The target was the ribonuclease P protein component: MLPAANRMRRSDEFARTFRRGTRRGTRRLVVHAATTDAGEPPRVGFVVSKAVGGAVVRNRVKRRLRAVLMHRVTDLLPGTLVVVRALPPSANATSAELERDVDGSLTSLGLRAKVVPAR

The starting binder was a nanobody: EVQLVESGGGLVQAGGSLRLFCAASGFTVSSYSMAWLRQAPGKRREWVALISRKGRLWYAKSVKDRFTISRDNAKNTVSLQMNSLKPEDTAIYFCAKVEYTPGHPKLSWGQGTQVTVSS

All structures and effects on binding described here came from computation rather than measurement.

The first candidate put lysine in place of Thr101, in the binder's CDR3 loop (numbering runs sequentially along each chain). The edit was predicted to be harmless, but no help. With either residue, the model could not place the nanobody reliably, so there were no contacts to compare. The starting design remained the parent sequence, the best so far and the basis for the next edit.

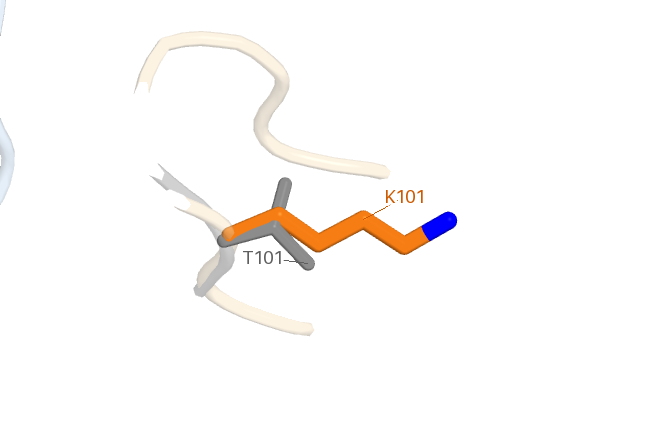
Lysine (orange) in place of Thr101 (gray), with no target residue, otherwise shown in blue, close enough to draw. Here and below, any dashes link polar atoms that lie close in one sampled model; only those that persist from model to model count as bonds in the text.

Next came alanine in place of Gly103, also in CDR3. This candidate was more likely to bind, by the model. A defined pose emerged, with Ala103 resting against target Thr22 and forming a backbone-to-backbone hydrogen bond with target Ala34. Alanine is less flexible than glycine, so it may have steadied the loop beside the target's strand while adding a small packing surface. Ala103 entered the parent sequence.

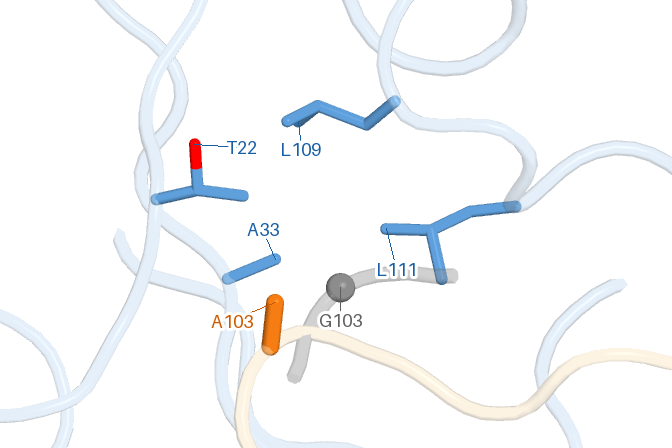
Alanine in place of Gly103, with target Thr22, Ala33, Leu109 and Leu111.

In CDR2, aspartate in place of Trp58 was predicted to be harmful. The tryptophan had lain against target Pro41 and Pro78, and with aspartate the pose became uncertain. A short, charged side chain was probably a poor partner for those nonpolar rings.

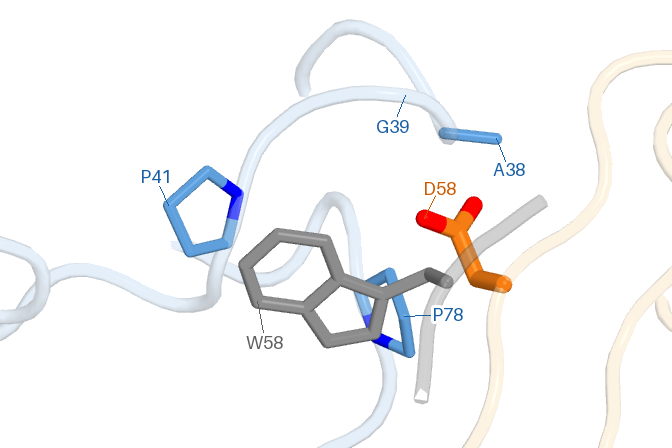
Aspartate in place of Trp58, with target Ala38, Gly39, Pro41 and Pro78.

Valine in place of Tyr100, in CDR3, made binding less likely in the model. The tyrosine had packed against target Thr35, Ala38, Pro78 and Gly79 and hydrogen-bonded to the backbone of Pro78. Valine gave no dependable pose, perhaps because it could neither span that surface nor supply the bond.

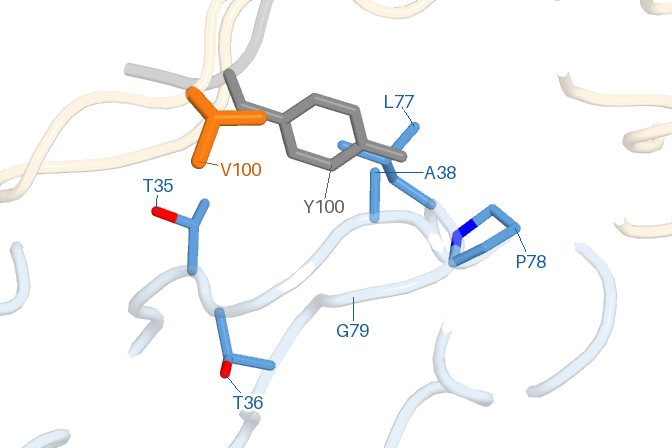
Valine in place of Tyr100, with target Thr35, Ala38, Pro78 and Gly79.

Another candidate carried phenylalanine in place of Tyr100, and the prediction was again harmful. The aromatic ring remained, yet the model no longer settled on a pose. Since phenylalanine lacks only the hydroxyl, this suggested that tyrosine's hydrogen bond to target Pro78 mattered.

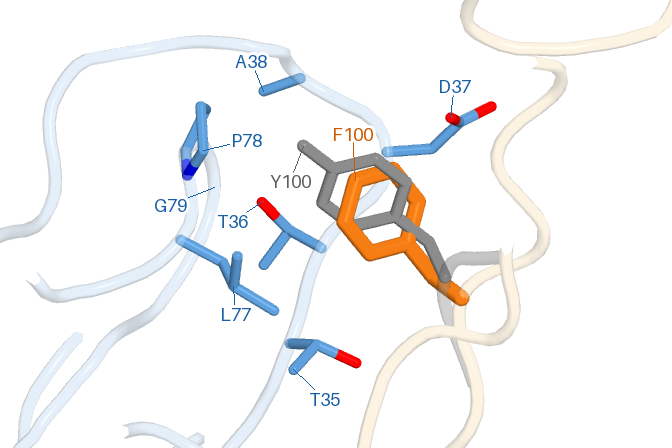
Phenylalanine in place of Tyr100, with target Thr35, Ala38, Pro78 and Gly79.

With phenylalanine in place of Ser52, in CDR2, the nanobody was about as likely to bind as before, by the model. Serine had only grazed target Ala38, whereas the ring met target Asp37, Gly39 and Pro78, and the pose shifted. Binder Arg53 gained a salt bridge to target Asp37. Binder Tyr100 moved onto target Thr36 and Asp37, giving up its packing with Ala38 and Gly79 and its bond to Pro78. Gains and losses apparently cancelled, and Ser52 stayed.

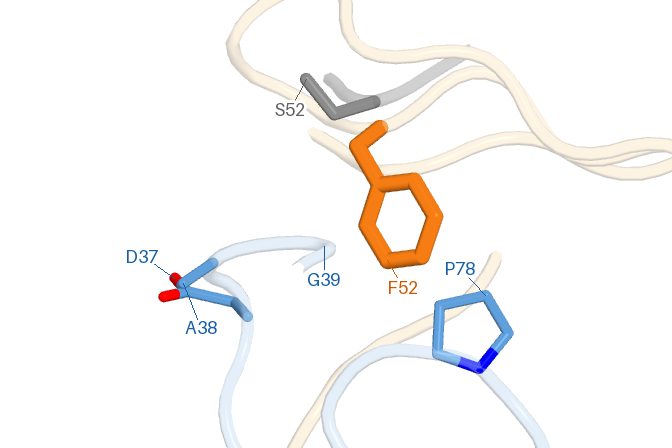
Phenylalanine in place of Ser52, with target Asp37, Ala38, Gly39 and Pro78.

Phenylalanine in place of Ala103 was computed to be harmful. Alanine had fitted against target Thr22 with its backbone bonded to target Ala34, but this candidate could not be placed with confidence. The ring was plausibly too bulky for so close an approach.

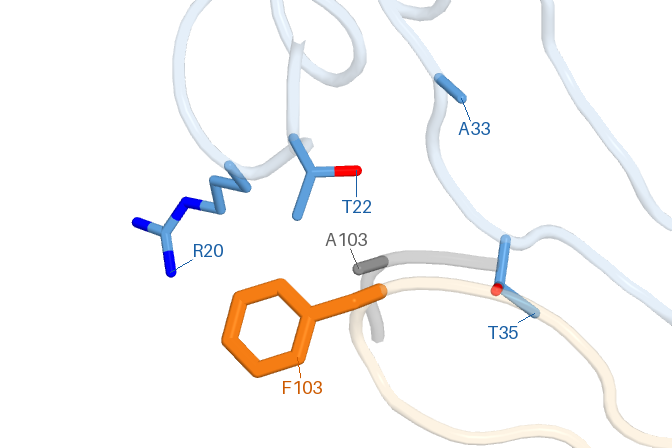
Phenylalanine in place of Ala103, with target Arg20, Thr22, Ala33 and Thr35.

Further along CDR3, asparagine in place of Pro105 left the nanobody far less likely to bind, by the model, and without a reliable pose. Proline had merely brushed target Thr35, Leu77, Thr80, Gly110 and Leu111, so its contacts did not explain a loss this large. Its ring, which restricts the backbone, may have held the loop in shape.

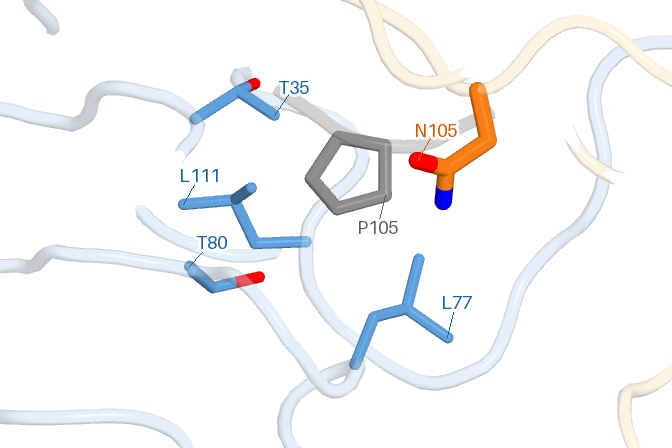
Asparagine in place of Pro105, with target Thr35, Leu77, Thr80 and Leu111.

Arginine in place of Ser108, at the end of CDR3, was predicted to be harmless, with no gain. Neither residue kept a consistent contact with the target, which probably explained why added size and charge mattered so little. The parent sequence kept serine.

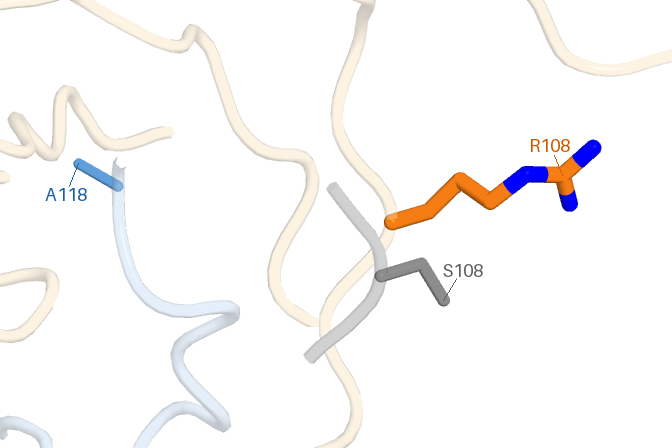
Arginine in place of Ser108, with target Ala118.

The next candidate had glutamine in place of Ser52, an edit the model judged harmful. Serine's faint touch on target Ala38 gave way to an uncertain pose. Size alone seemed an unlikely cause, since phenylalanine had been tolerated, and the contacts offered no clear answer.

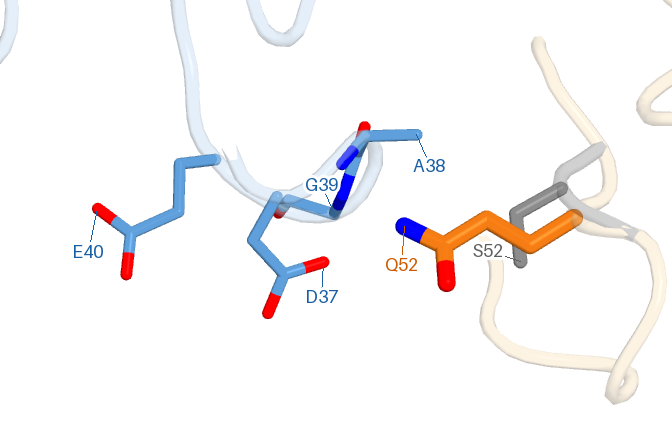
Glutamine in place of Ser52, with target Asp37, Ala38, Gly39 and Glu40.

Serine in place of Pro105 was predicted to be very harmful. Proline's light contacts around target Leu77 and Leu111 were replaced by no trustworthy arrangement. That a small side chain fared like asparagine strengthened the inference that the loop needed proline's rigidity.

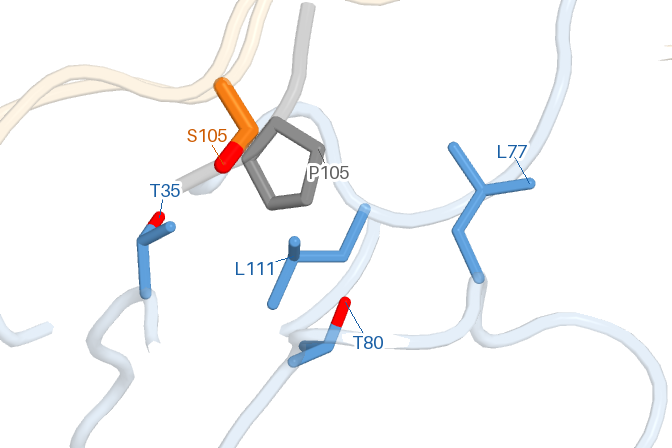
Serine in place of Pro105, laid onto the parent sequence's pose, with target Thr35, Leu77, Thr80 and Leu111.

Then came arginine in place of Tyr100. By the model, this candidate was less likely to bind, and its position on the target was unresolved. Arginine is long and can donate hydrogen bonds, but its flexible, charged chain presumably could not reproduce the ring's fit between target Thr35 and Pro78.

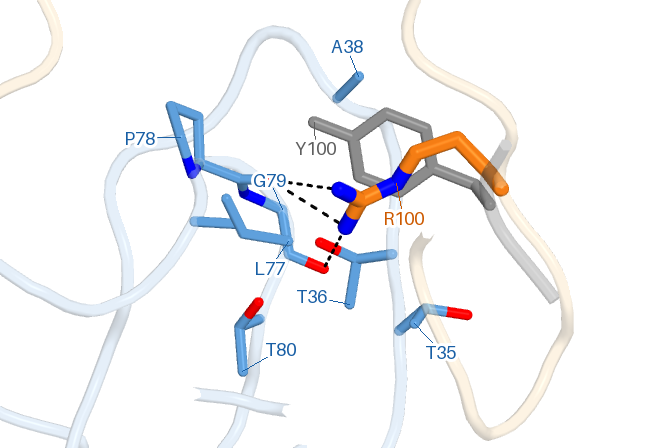
Arginine in place of Tyr100, with target Thr35, Ala38, Pro78 and Gly79.

Asparagine in place of Tyr100 also came out as harmful in the prediction, again with no settled pose. Though polar, it was probably too short to cover tyrosine's patch and reach the backbone of target Pro78. The position appeared to need both ring and hydroxyl, and Tyr100 stayed.

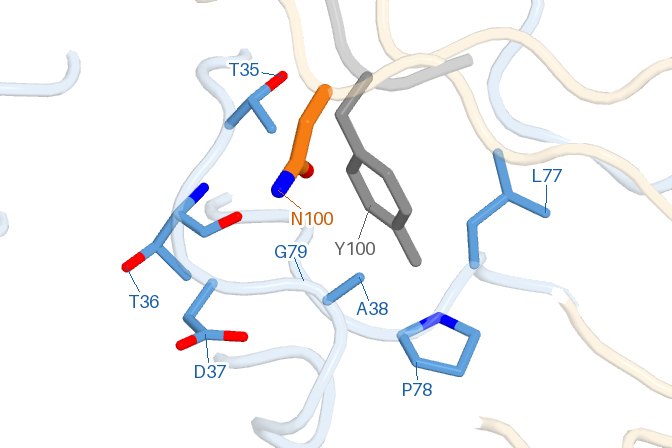
Asparagine in place of Tyr100, with target Thr35, Ala38, Pro78 and Gly79.

Back in CDR2, lysine in place of Leu50 lowered the modelled likelihood of binding. Leucine had lightly touched target Ala38 and Pro78, while lysine left the pose in doubt. Burying a charge beside those nonpolar residues may have been too costly.

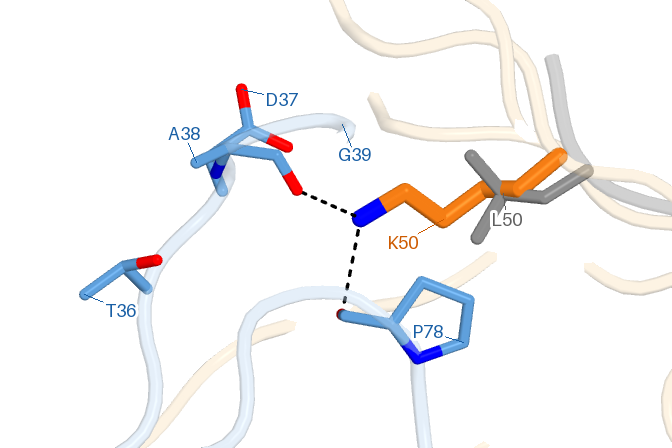
Lysine in place of Leu50, with target Asp37, Ala38, Gly39 and Pro78.

With glutamine in place of Trp58, the candidate was far more likely to bind, by the model. Glutamine gave up tryptophan's contact with target Pro41 but kept Pro78, and it both packed against target Gly39 and hydrogen-bonded to its backbone. Nearby, binder Ser52 settled against target Ala38, and binder Arg56 formed a salt bridge with target Glu40. A slim, neutral amide may have let CDR2 approach this target loop while offering a hydrogen-bond donor that aspartate lacked. Gln58 joined Ala103 in the parent sequence.

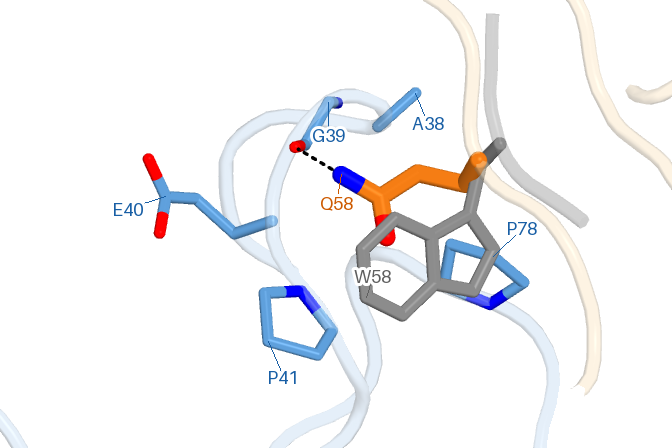
Glutamine in place of Trp58, with target Ala38, Gly39, Glu40, Pro41 and Pro78.

Proline in place of Leu107, in CDR3, was predicted to be strongly harmful. Leucine had leaned on target Leu77, whereas proline only skimmed target Leu109 and Gly110 in a shifted pose. Binder Gln39 gained a hydrogen bond to the backbone of target Lys114. However, binder Ser52 left target Ala38, and binder Arg56 lost its bond to the backbone of target Gly39 and its salt bridge with Glu40. Removing a hydrophobic contact while constraining the backbone may have pulled CDR2 out of position. The edit was dropped.

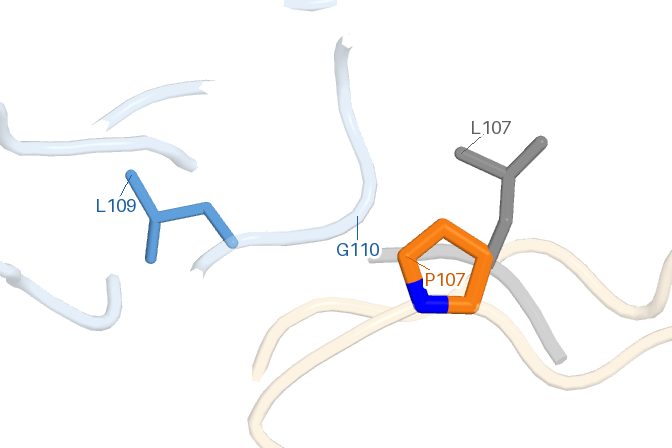
Proline in place of Leu107, with the earlier binder laid onto the new pose beside target Leu109 and Gly110.

Leucine in place of His104, in the same loop, was helpful according to the model. Histidine had packed against target Leu111; leucine kept that contact and also reached target Thr22, although binder Ser52 lost its packing with target Ala38. A nonpolar side chain probably suited the target's leucine and threonine methyl group better. Leu104 was carried forward.

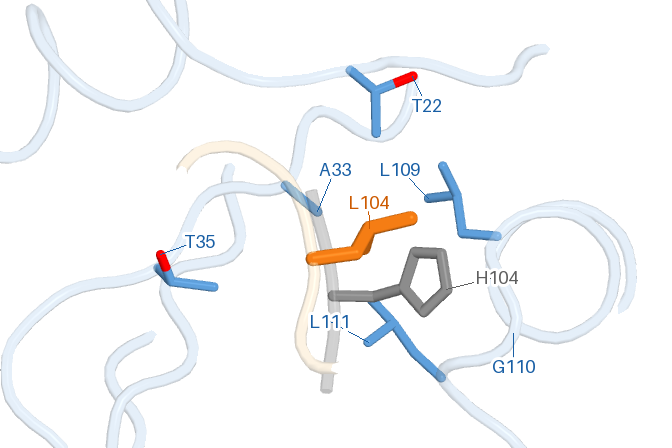
Leucine in place of His104, with target Thr22, Ala33, Thr35 and Leu111.

Phenylalanine in place of Leu50 made binding more likely, by the model. In the parent sequence, leucine now rested on target Pro78. The ring covered both Pro78 and target Ala38, and binder Ser52 regained its own contact with Ala38. A broader nonpolar surface seemed to fill a space where lysine had been unwelcome, and the edit was kept.

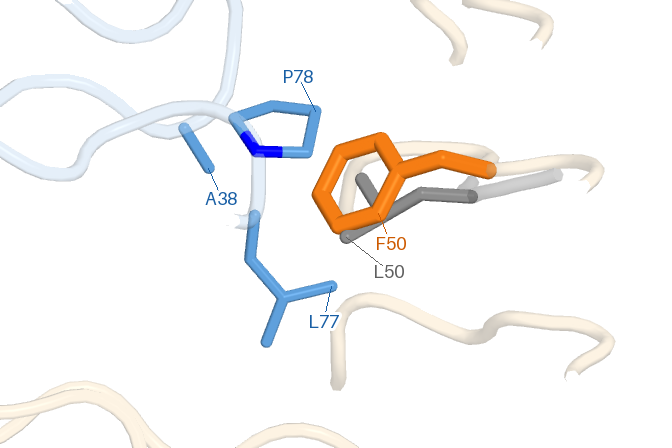
Phenylalanine in place of Leu50, with target Ala38, Leu77 and Pro78.

The best design overall combined Phe50, Gln58, Ala103 and Leu104, and by the model it was far more likely to bind than the start.

Its sequence was: EVQLVESGGGLVQAGGSLRLFCAASGFTVSSYSMAWLRQAPGKRREWVAFISRKGRLQYAKSVKDRFTISRDNAKNTVSLQMNSLKPEDTAIYFCAKVEYTPALPKLSWGQGTQVTVSS

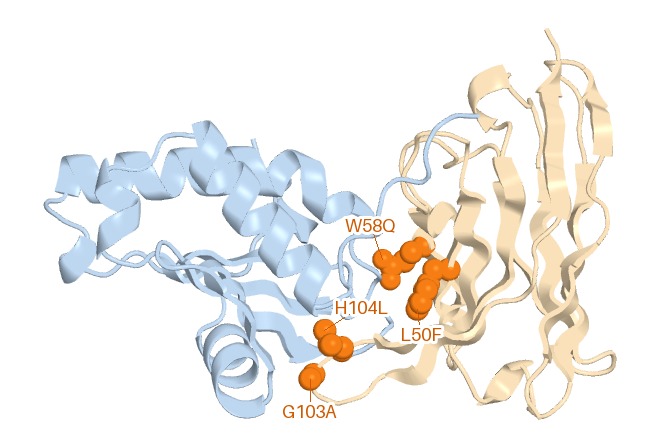
The whole final complex, with the target pale blue, the binder pale orange and side chains that differ from the start as orange spheres.

The predictions favored a binder that surrounded the target's Leu77 and Pro78 with nonpolar and aromatic side chains, here Trp47, Phe50, Tyr100, Pro105 and Leu107. They also favored hydrogen bonds to the target's backbone: binder Pro102 and Ala103 paired with target Thr35 and Ala34, while binder Arg56 and Gln58 held the loop at target Gly39. Framework residues Gln39, Gly42, Lys43 and Arg44 met the target's tail between Arg112 and Val116, though no edit tested them and binder Arg44 sat near the like charge of target Arg112.

In CDR3, the model preferred tyrosine's ring and hydroxyl at 100, a small alanine at 103, hydrophobic leucines at 104 and 107, and a rigid proline at 105. In CDR2, it preferred an aromatic ring at 50 and a neutral amide at 58, and nothing tried improved on serine at 52. The things to avoid, by these predictions, were lysine at 50, glutamine at 52, aspartate at 58, glycine or a bulky ring at 103, proline at 107, and giving up either Tyr100 or Pro105.